# A nanobody against ribosomal protein bS6

Greasy and charged side chains lie close together on the beta sheet of bS6, a small ribosomal subunit protein from Gammaproteobacteria. A nanobody binding here must cover the first kind while accommodating the second. All structures and binding effects below are computed, and none has been tested experimentally.

Target sequence: MKHYEIVFLVHPDRKNQLATMIQNYKKIIESDGGQIHRLEDWGKRQLAYLINKVHKANYSLMNIECTKDALNKLTTSFRFNDAIIRYLIIKVNEPITAMSSILNKEQDLKKLPKINKYENKN

Starting nanobody: QVQLVESGGGLVQAGGSLRLSCAASGRTISNHIVGWFRQAPGKEREIVGAINPRGILPYYADSVRGRVTISRDYAQNTVYLQMNSLKPEDTAVYYCAAIEDGGGGPVIDVGSMDYWGQGTQVTVSS

This is the structural model for those sequences.
């Protein structure tokens, strides 16, 4: 088995399908004895370019351990799914389970005091 | 055939910034995934980040996420790595590499890339 880090973008109008997609991916991965080590939903994020009149997409991060056959089935599923805008697959050397730095920074940003901007001076 | 040339490396103080460039020649790399990799002394070459042919989906390794940005200039046939808040552990030779995305969703790994640049040294002093 090998380890992969996968990022994929879901069309913003199809975000309600994400949970079903994840269950299907989990089934593919686990069918050959693999597992998902980390799964993060990074939410809707601004795209650098317009694609099909959308400015945002749902960005997801997944760290998996699987067979090459399971990975091929997974990528075939990505290609057939018109809700998947883009994806990248990176081979990594070890399982990654810790929360990504991008989620940590977003949690920190949500704790910024709102009162120190313009509204408290008016 | 594609030739890749990195530039923009150098010596920088901790907390500083550098912009690396990967200029391609011979053929356009507009249909390639471009990856940035680095190799520190005594370490294996590791991925820093990658970007799809259309430049829509950048990937960044956890160790650099939030500190680096990858962008493409299709007219110049060039990919950039902007590095901010540099740390001494970022000291390495940085390489760009490319693999054609033929619709199969290639796996990005040191061993899978079709073309490599010569590398550019980045040294971050404390």
């Amino acid at each position: 088995m090998k380890h992969y880090e996968i990022v994929f973008l879901v069309h913003p109008d199809r975000k309600n399908q994400l949970a079903t997609m994840i269950q299907n991916y989990k089934k593919i991965i686990e069918s050959d004895g693999g597992q998902i080590h980390r799964l993060e939903d990074w939410g809707k994020r601004q795209l650098a370019y317009l694609i099909n009149k959308v400015h945002k997409a749902n960005y997801s991060l997944m760290n998996i351990e699987c067979t090459k056959d399971a990975l091929n089935k997974l990528t075939t599923s990505f290609r057939f799914n018109d809700a998947i805008i883009r994806y990248l697959i990176i081979k990594v050397n070890e399982p990654i389970t810790a929360m990504s730095s991008i989620l940590n920074k977003e949690q920190d940003l949500k704790k910024l005091p709102k009162i120190n901007k313009y509204e408290n001076k008016n | 055939q594609v030739q890749l040339v990195e530039s923009g490396g150098g010596l920088v103080q901790a907390g500083g910034s550098l912009r690396l460039s990967c200029a391609a020649s011979g053929r356009t790399i507009s249909n390639h995934i471009v990856g940035w990799f680095r190799q520190a002394p005594g370490k294996e070459r590791e991925i820093v980040g990658a970007i799809n042919p259309r430049g829509i989906l950048p990937y960044y390794a956890d160790s650099v996420r939030g500190r680096v940005t990858i962008s493409r200039d299709y007219a110049q046939n060039t990919v950039y790595l902007q590095m901010n808040s540099l740390k001494p552990e970022d000291t390495a030779v940085y390489y760009c590499a490319a693999i054609e995305d033929g619709g199969g969703g290639p796996v990005i790994d040191v061993g899978s890339m079709d073309y490599w640049g010569q590398g550019t040294q980045v040294t971050v002093s404390s």

Residues are numbered sequentially along each chain, not by an antibody scheme. Every edit is made to the binder, on the running best.

## CDR2 over the sheet

Q: Binder Pro58, in CDR2, makes a backbone hydrogen bond to target Tyr59. Which way does P58T shift predicted affinity?

A: Upward; affinity likely rises, and this mutant becomes the running best. Thr58 gives up that bond and only grazes target Val7 and Leu88. Binder Asn52 also loses its hydrogen bond to the backbone of target Tyr87, and binder Ile108 its packing against target Ile89. The contacts do not explain the gain.

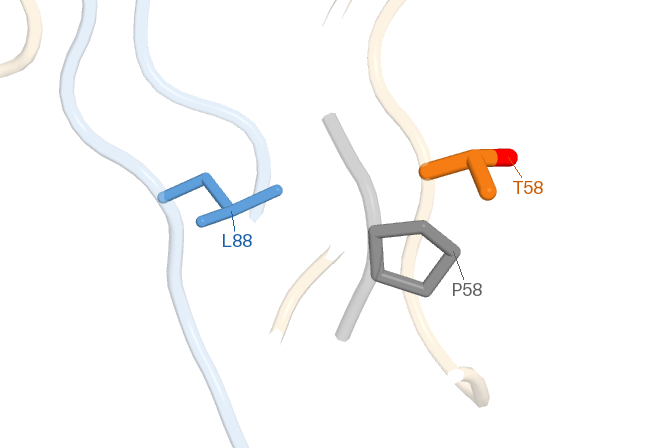
P58T near target Leu88, with the old side chain gray, the new one orange and target residues blue. Throughout, dashed lines are the polar contacts of just the one model drawn; the discussion ignores those that don't recur across predictions.

Q: Binder Leu57 rests against target Val7, Leu9, Tyr59, Arg86, Tyr87 and Leu88. What is the predicted outcome of L57F?

A: Impaired binding is expected. Phe57 keeps these partners except Arg86, while binder Tyr59 loses contact with target Val7. A rigid ring may fit this patch less well than branched leucine.

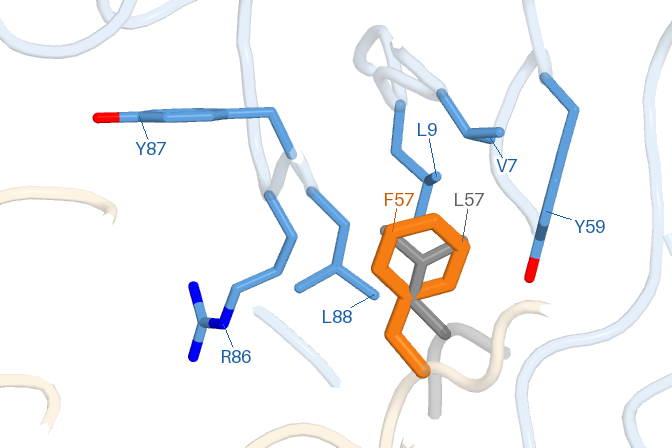
L57F among target Val7, Leu9, Tyr59, Arg86, Tyr87 and Leu88.

## The CDR3 loop

Q: Binder Val107 packs against target Tyr4, Ile89 and Lys91. How does V107Y compare with the running best?

A: It probably underperforms by a wide margin. The mutant cannot be placed on the target with confidence, so its contacts are unknown. Tyrosine may be too large for the space valine occupies.

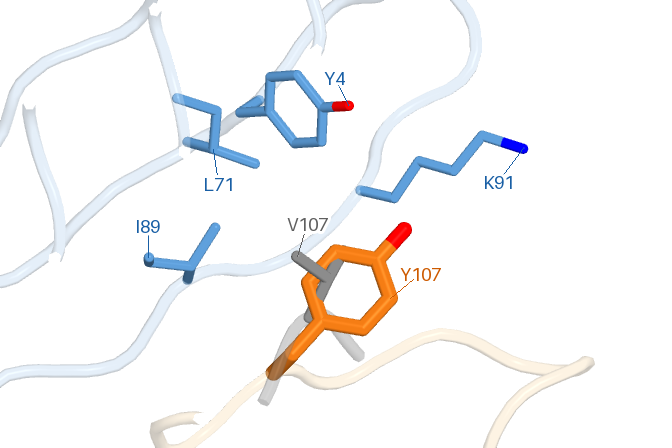
V107Y with target Tyr4, Leu71, Ile89 and Lys91.

Q: Binder Gly105 lightly brushes target Tyr87 and Ile89. What binding is expected from G105L?

A: It is likely much impaired. Leu105 packs against target Arg79 and Tyr87, and binder Arg54 is no longer close to target Arg86. Both look helpful, so the cost may lie in losing glycine's small size or backbone freedom.

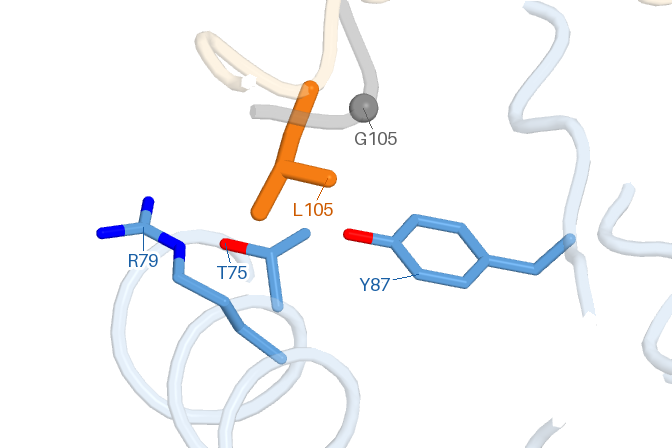
G105L beside target Thr75, Arg79 and Tyr87.

Q: Binder Gly104 just reaches target Arg79 and Tyr87. Which way does G104Q move predicted affinity?

A: Neither way; affinity is likely about the same, and the edit is not kept. Gln104 touches the same pair just as faintly, suggesting room for a side chain but little for it to grip.

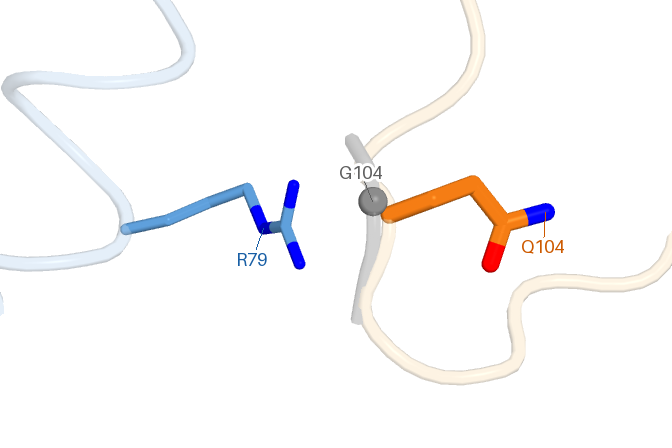
G104Q near target Arg79.

Q: Binder Gly105 skims target Tyr87 and Ile89. What outcome is predicted for G105R?

A: Impaired binding, though the modelled loss is smaller than with leucine. Arg105 lies against target Tyr87. Two very different side chains add contact yet fare worse, which suggests that the loop needs glycine's compactness or flexibility.

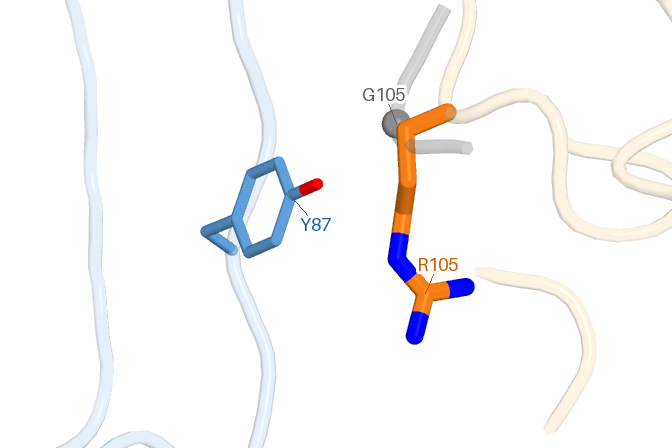
G105R beside target Tyr87.

## CDR1 and the flank of CDR2

Q: Binder Ile33, in CDR1, packs against target Leu88. How does I33N measure up to the running best?

A: It probably falls far short. Asn33 scarcely reaches Leu88, and its polar amide is likely a poor substitute for hydrocarbon against a leucine.

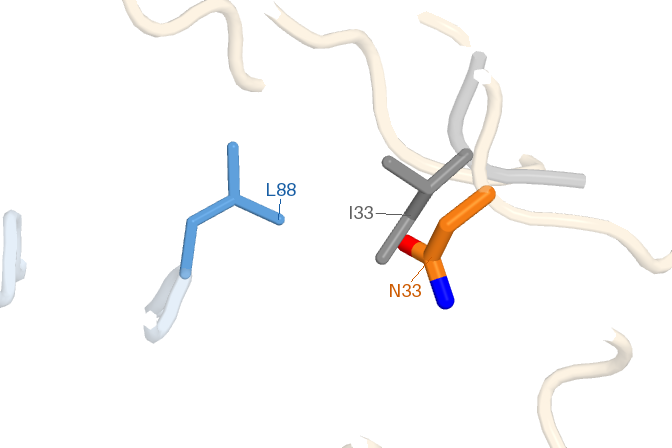
I33N near target Leu88.

Q: Binder Ile56, in CDR2, sits against target Leu47, Tyr49 and Ile51. What is expected of I56V?

A: Binding is likely comparable, and the running best keeps isoleucine. Val56 retains the same partners, so isoleucine's extra carbon seems dispensable.

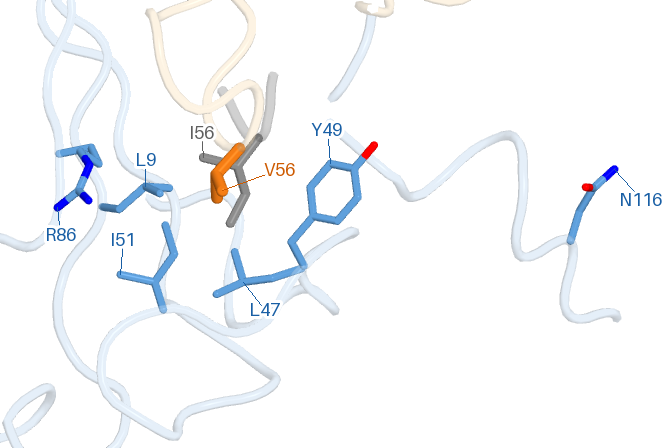
I56V with target Leu47, Tyr49, Ile51 and nearby residues.

Q: Starting again from binder Ile56 against target Leu47, Tyr49 and Ile51, which way does I56K shift predicted affinity?

A: Downward; affinity likely drops. Lys56 holds on to Leu47 alone. A flexible, charged chain probably covers this greasy patch less well than either branched residue.

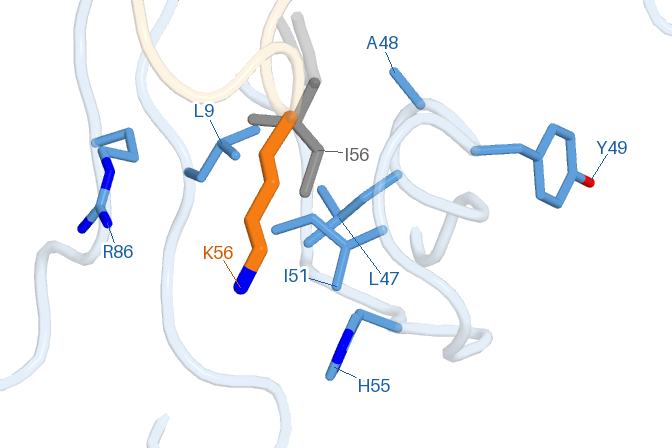
I56K with target Leu47, Tyr49, Ile51 and nearby residues.

Q: Binder Arg54, in CDR2, lies near target Arg86, which is also positive. What is the predicted outcome of R54D?

A: Improved binding is expected, and this mutant, carrying P58T and R54D, becomes the running best. Asp54 forms a salt bridge with Arg86, packs against target Tyr49 and makes a backbone hydrogen bond to it. Turning repulsion into attraction is the likeliest reason, perhaps helped by the Tyr49 contacts.

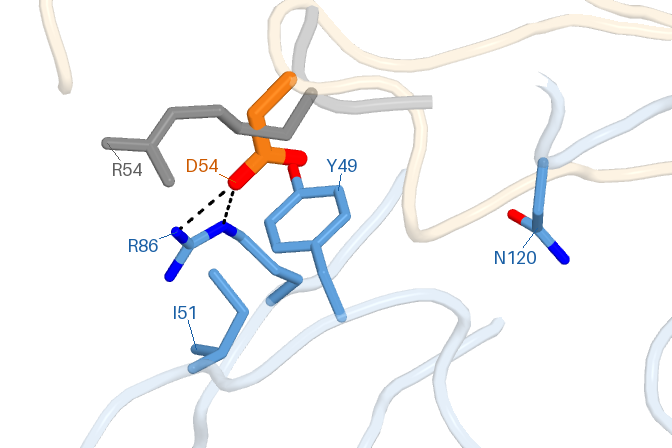
R54D among target Tyr49, Ile51 and Arg86.

Q: Binder Ile33 leans on target Leu88. How does I33K compare with the running best?

A: It probably underperforms. Lys33 still packs against Leu88, perhaps through its hydrocarbon stem, but brings a charge to a nonpolar contact. Taken with the asparagine mutant, this points to a preference for a hydrophobic side chain.

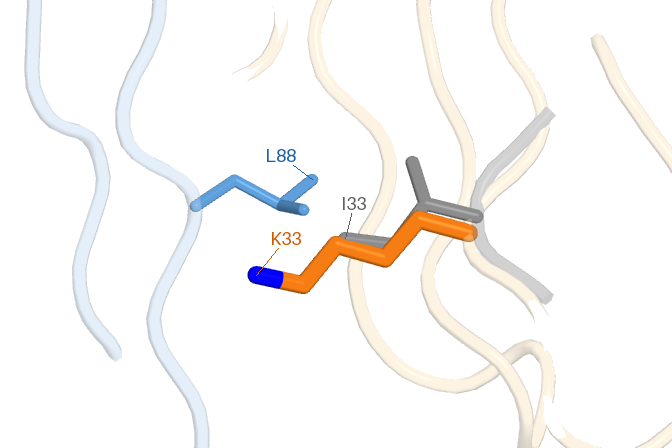
I33K beside target Leu88.

## Binder positions 57 to 59

Q: Binder Tyr59, in CDR2, hydrogen-bonds to target Glu5 and packs against Glu5, Val7 and Ile90. What binding is expected from Y59I?

A: It is likely impaired. Ile59 keeps the packing partners and adds target Ile6 and Leu88, but cannot make the hydrogen bond. Wider contact apparently does not replace the ring and its hydroxyl.

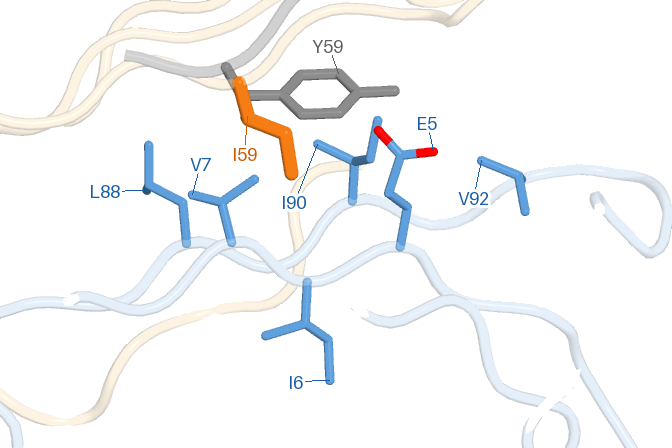
Y59I over target Glu5, Ile6, Val7, Leu88 and Ile90.

Q: Y59L replaces the same binder tyrosine, bonded to target Glu5 and resting on Val7 and Ile90. Which way does predicted affinity move?

A: Downward; affinity likely falls. Leu59 packs as isoleucine did and also lacks the Glu5 bond, which may again be the cost. Elsewhere, binder Gly104 gains a backbone hydrogen bond to target Arg79, and binder Asp109 a salt bridge with target Lys91. However, binder Asp54 loses its backbone bond to target Tyr49, and binder Arg65 its packing against target Trp42 and Ile102.

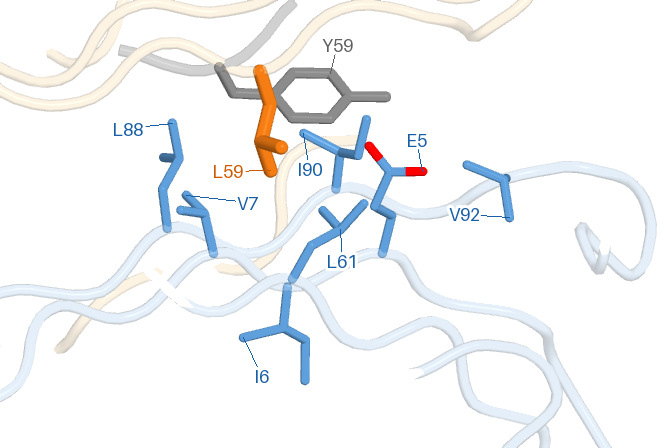
Y59L over target Glu5, Ile6, Val7, Leu88 and Ile90.

Q: Binder Thr58 makes only glancing contact with target Val7 and Leu88. What outcome is predicted for T58P?

A: Essentially unchanged binding is expected, and threonine stays. Pro58 restores the backbone hydrogen bond to target Tyr59. With binder Asp54 present, threonine's earlier advantage is no longer evident, so it may depend on context.

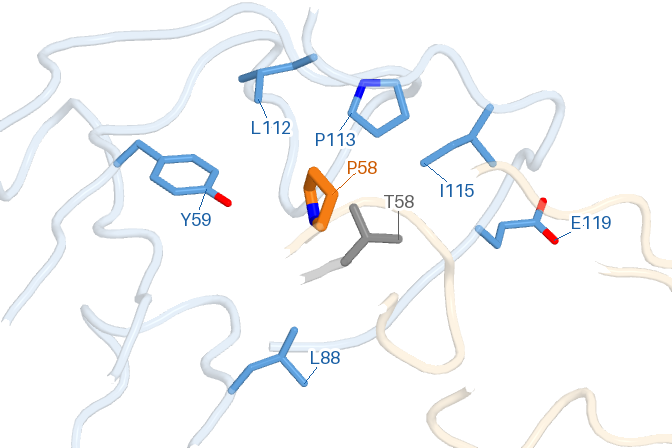
T58P near target Tyr59 and Leu88.

Q: Binder Leu57 still contacts target Val7, Leu9, Tyr59, Arg86, Tyr87 and Leu88. With binder Asp54 in place, how does L57F compare with the running best?

A: It probably underperforms badly. Phe57 keeps every partner, and binder Arg65 is no longer near the like charge of target Arg38. The contacts do not account for the loss, but two setbacks for phenylalanine suggest that shape matters here.

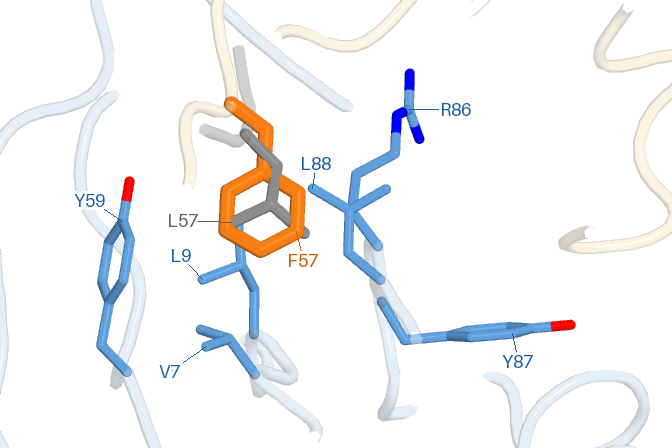
L57F among target Val7, Leu9, Tyr59, Arg86, Tyr87 and Leu88.

Q: Binder Tyr59 bonds to target Glu5 and covers Val7 and Ile90. What binding is expected from Y59N?

A: It is likely impaired. Asn59 hydrogen-bonds to the backbone of target Glu5 and Leu88 and packs against both, as well as Val7 and Ile90. Binder Arg65 loses contact with target Trp42. Like isoleucine and leucine, asparagine probably cannot match tyrosine's pairing of a broad ring with a far-reaching hydroxyl.

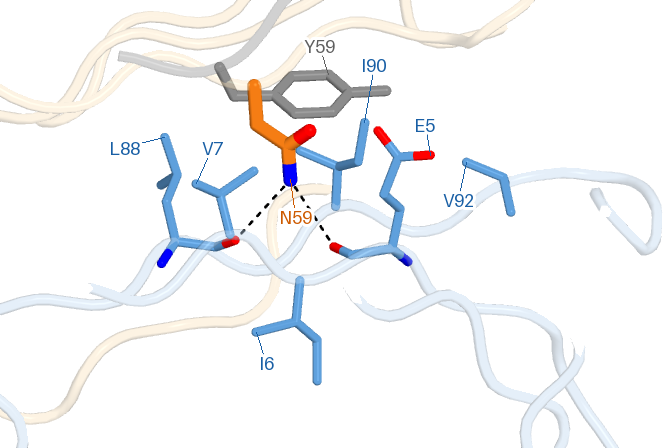
Y59N over target Glu5, Val7, Leu88 and Ile90.

## What bS6 asks of a binder

The best design overall carries P58T and R54D. It has a confidently modelled interface and is predicted to bind far better than the starting nanobody.

Final nanobody: QVQLVESGGGLVQAGGSLRLSCAASGRTISNHIVGWFRQAPGKEREIVGAINPDGILTYYADSVRGRVTISRDYAQNTVYLQMNSLKPEDTAVYYCAAIEDGGGGPVIDVGSMDYWGQGTQVTVSS

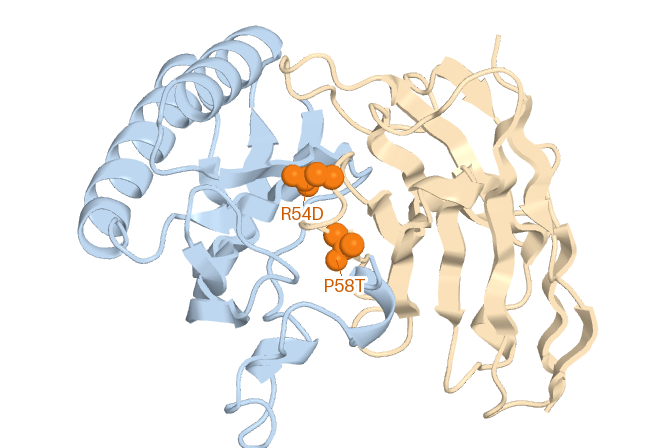
The final complex, with the target pale blue, the binder pale orange and the side chains changed by P58T and R54D as orange spheres.

The predictions favor branched hydrophobic side chains on the target's greasy surfaces. On the binder, that means Ile33 against target Leu88, isoleucine or valine at 56 against target Tyr49 and Ile51, Leu57 in the patch around target Val7 and Leu9, and Val107 beside target Ile89. They also favor complementary polar groups, with binder Asp54 facing target Arg86 and binder Tyr59 reaching target Glu5.

Other modelled contacts were never edited. Binder Ile108 pairs its backbone with target Ile89 and Lys91, and framework Ile47 packs against target Ile90. Framework Asp62 and Arg65 form salt bridges with target Arg38 and Glu5, respectively.

Binder position 104 tolerates glutamine, and 58 accepts threonine or proline once Asp54 is present. The predictions argue against aromatic rings at binder positions 57 and 107, polar or charged residues at 33, lysine at 56, a positive charge at 54, and replacing Tyr59 or Gly105, even when the substitute touches more of the target.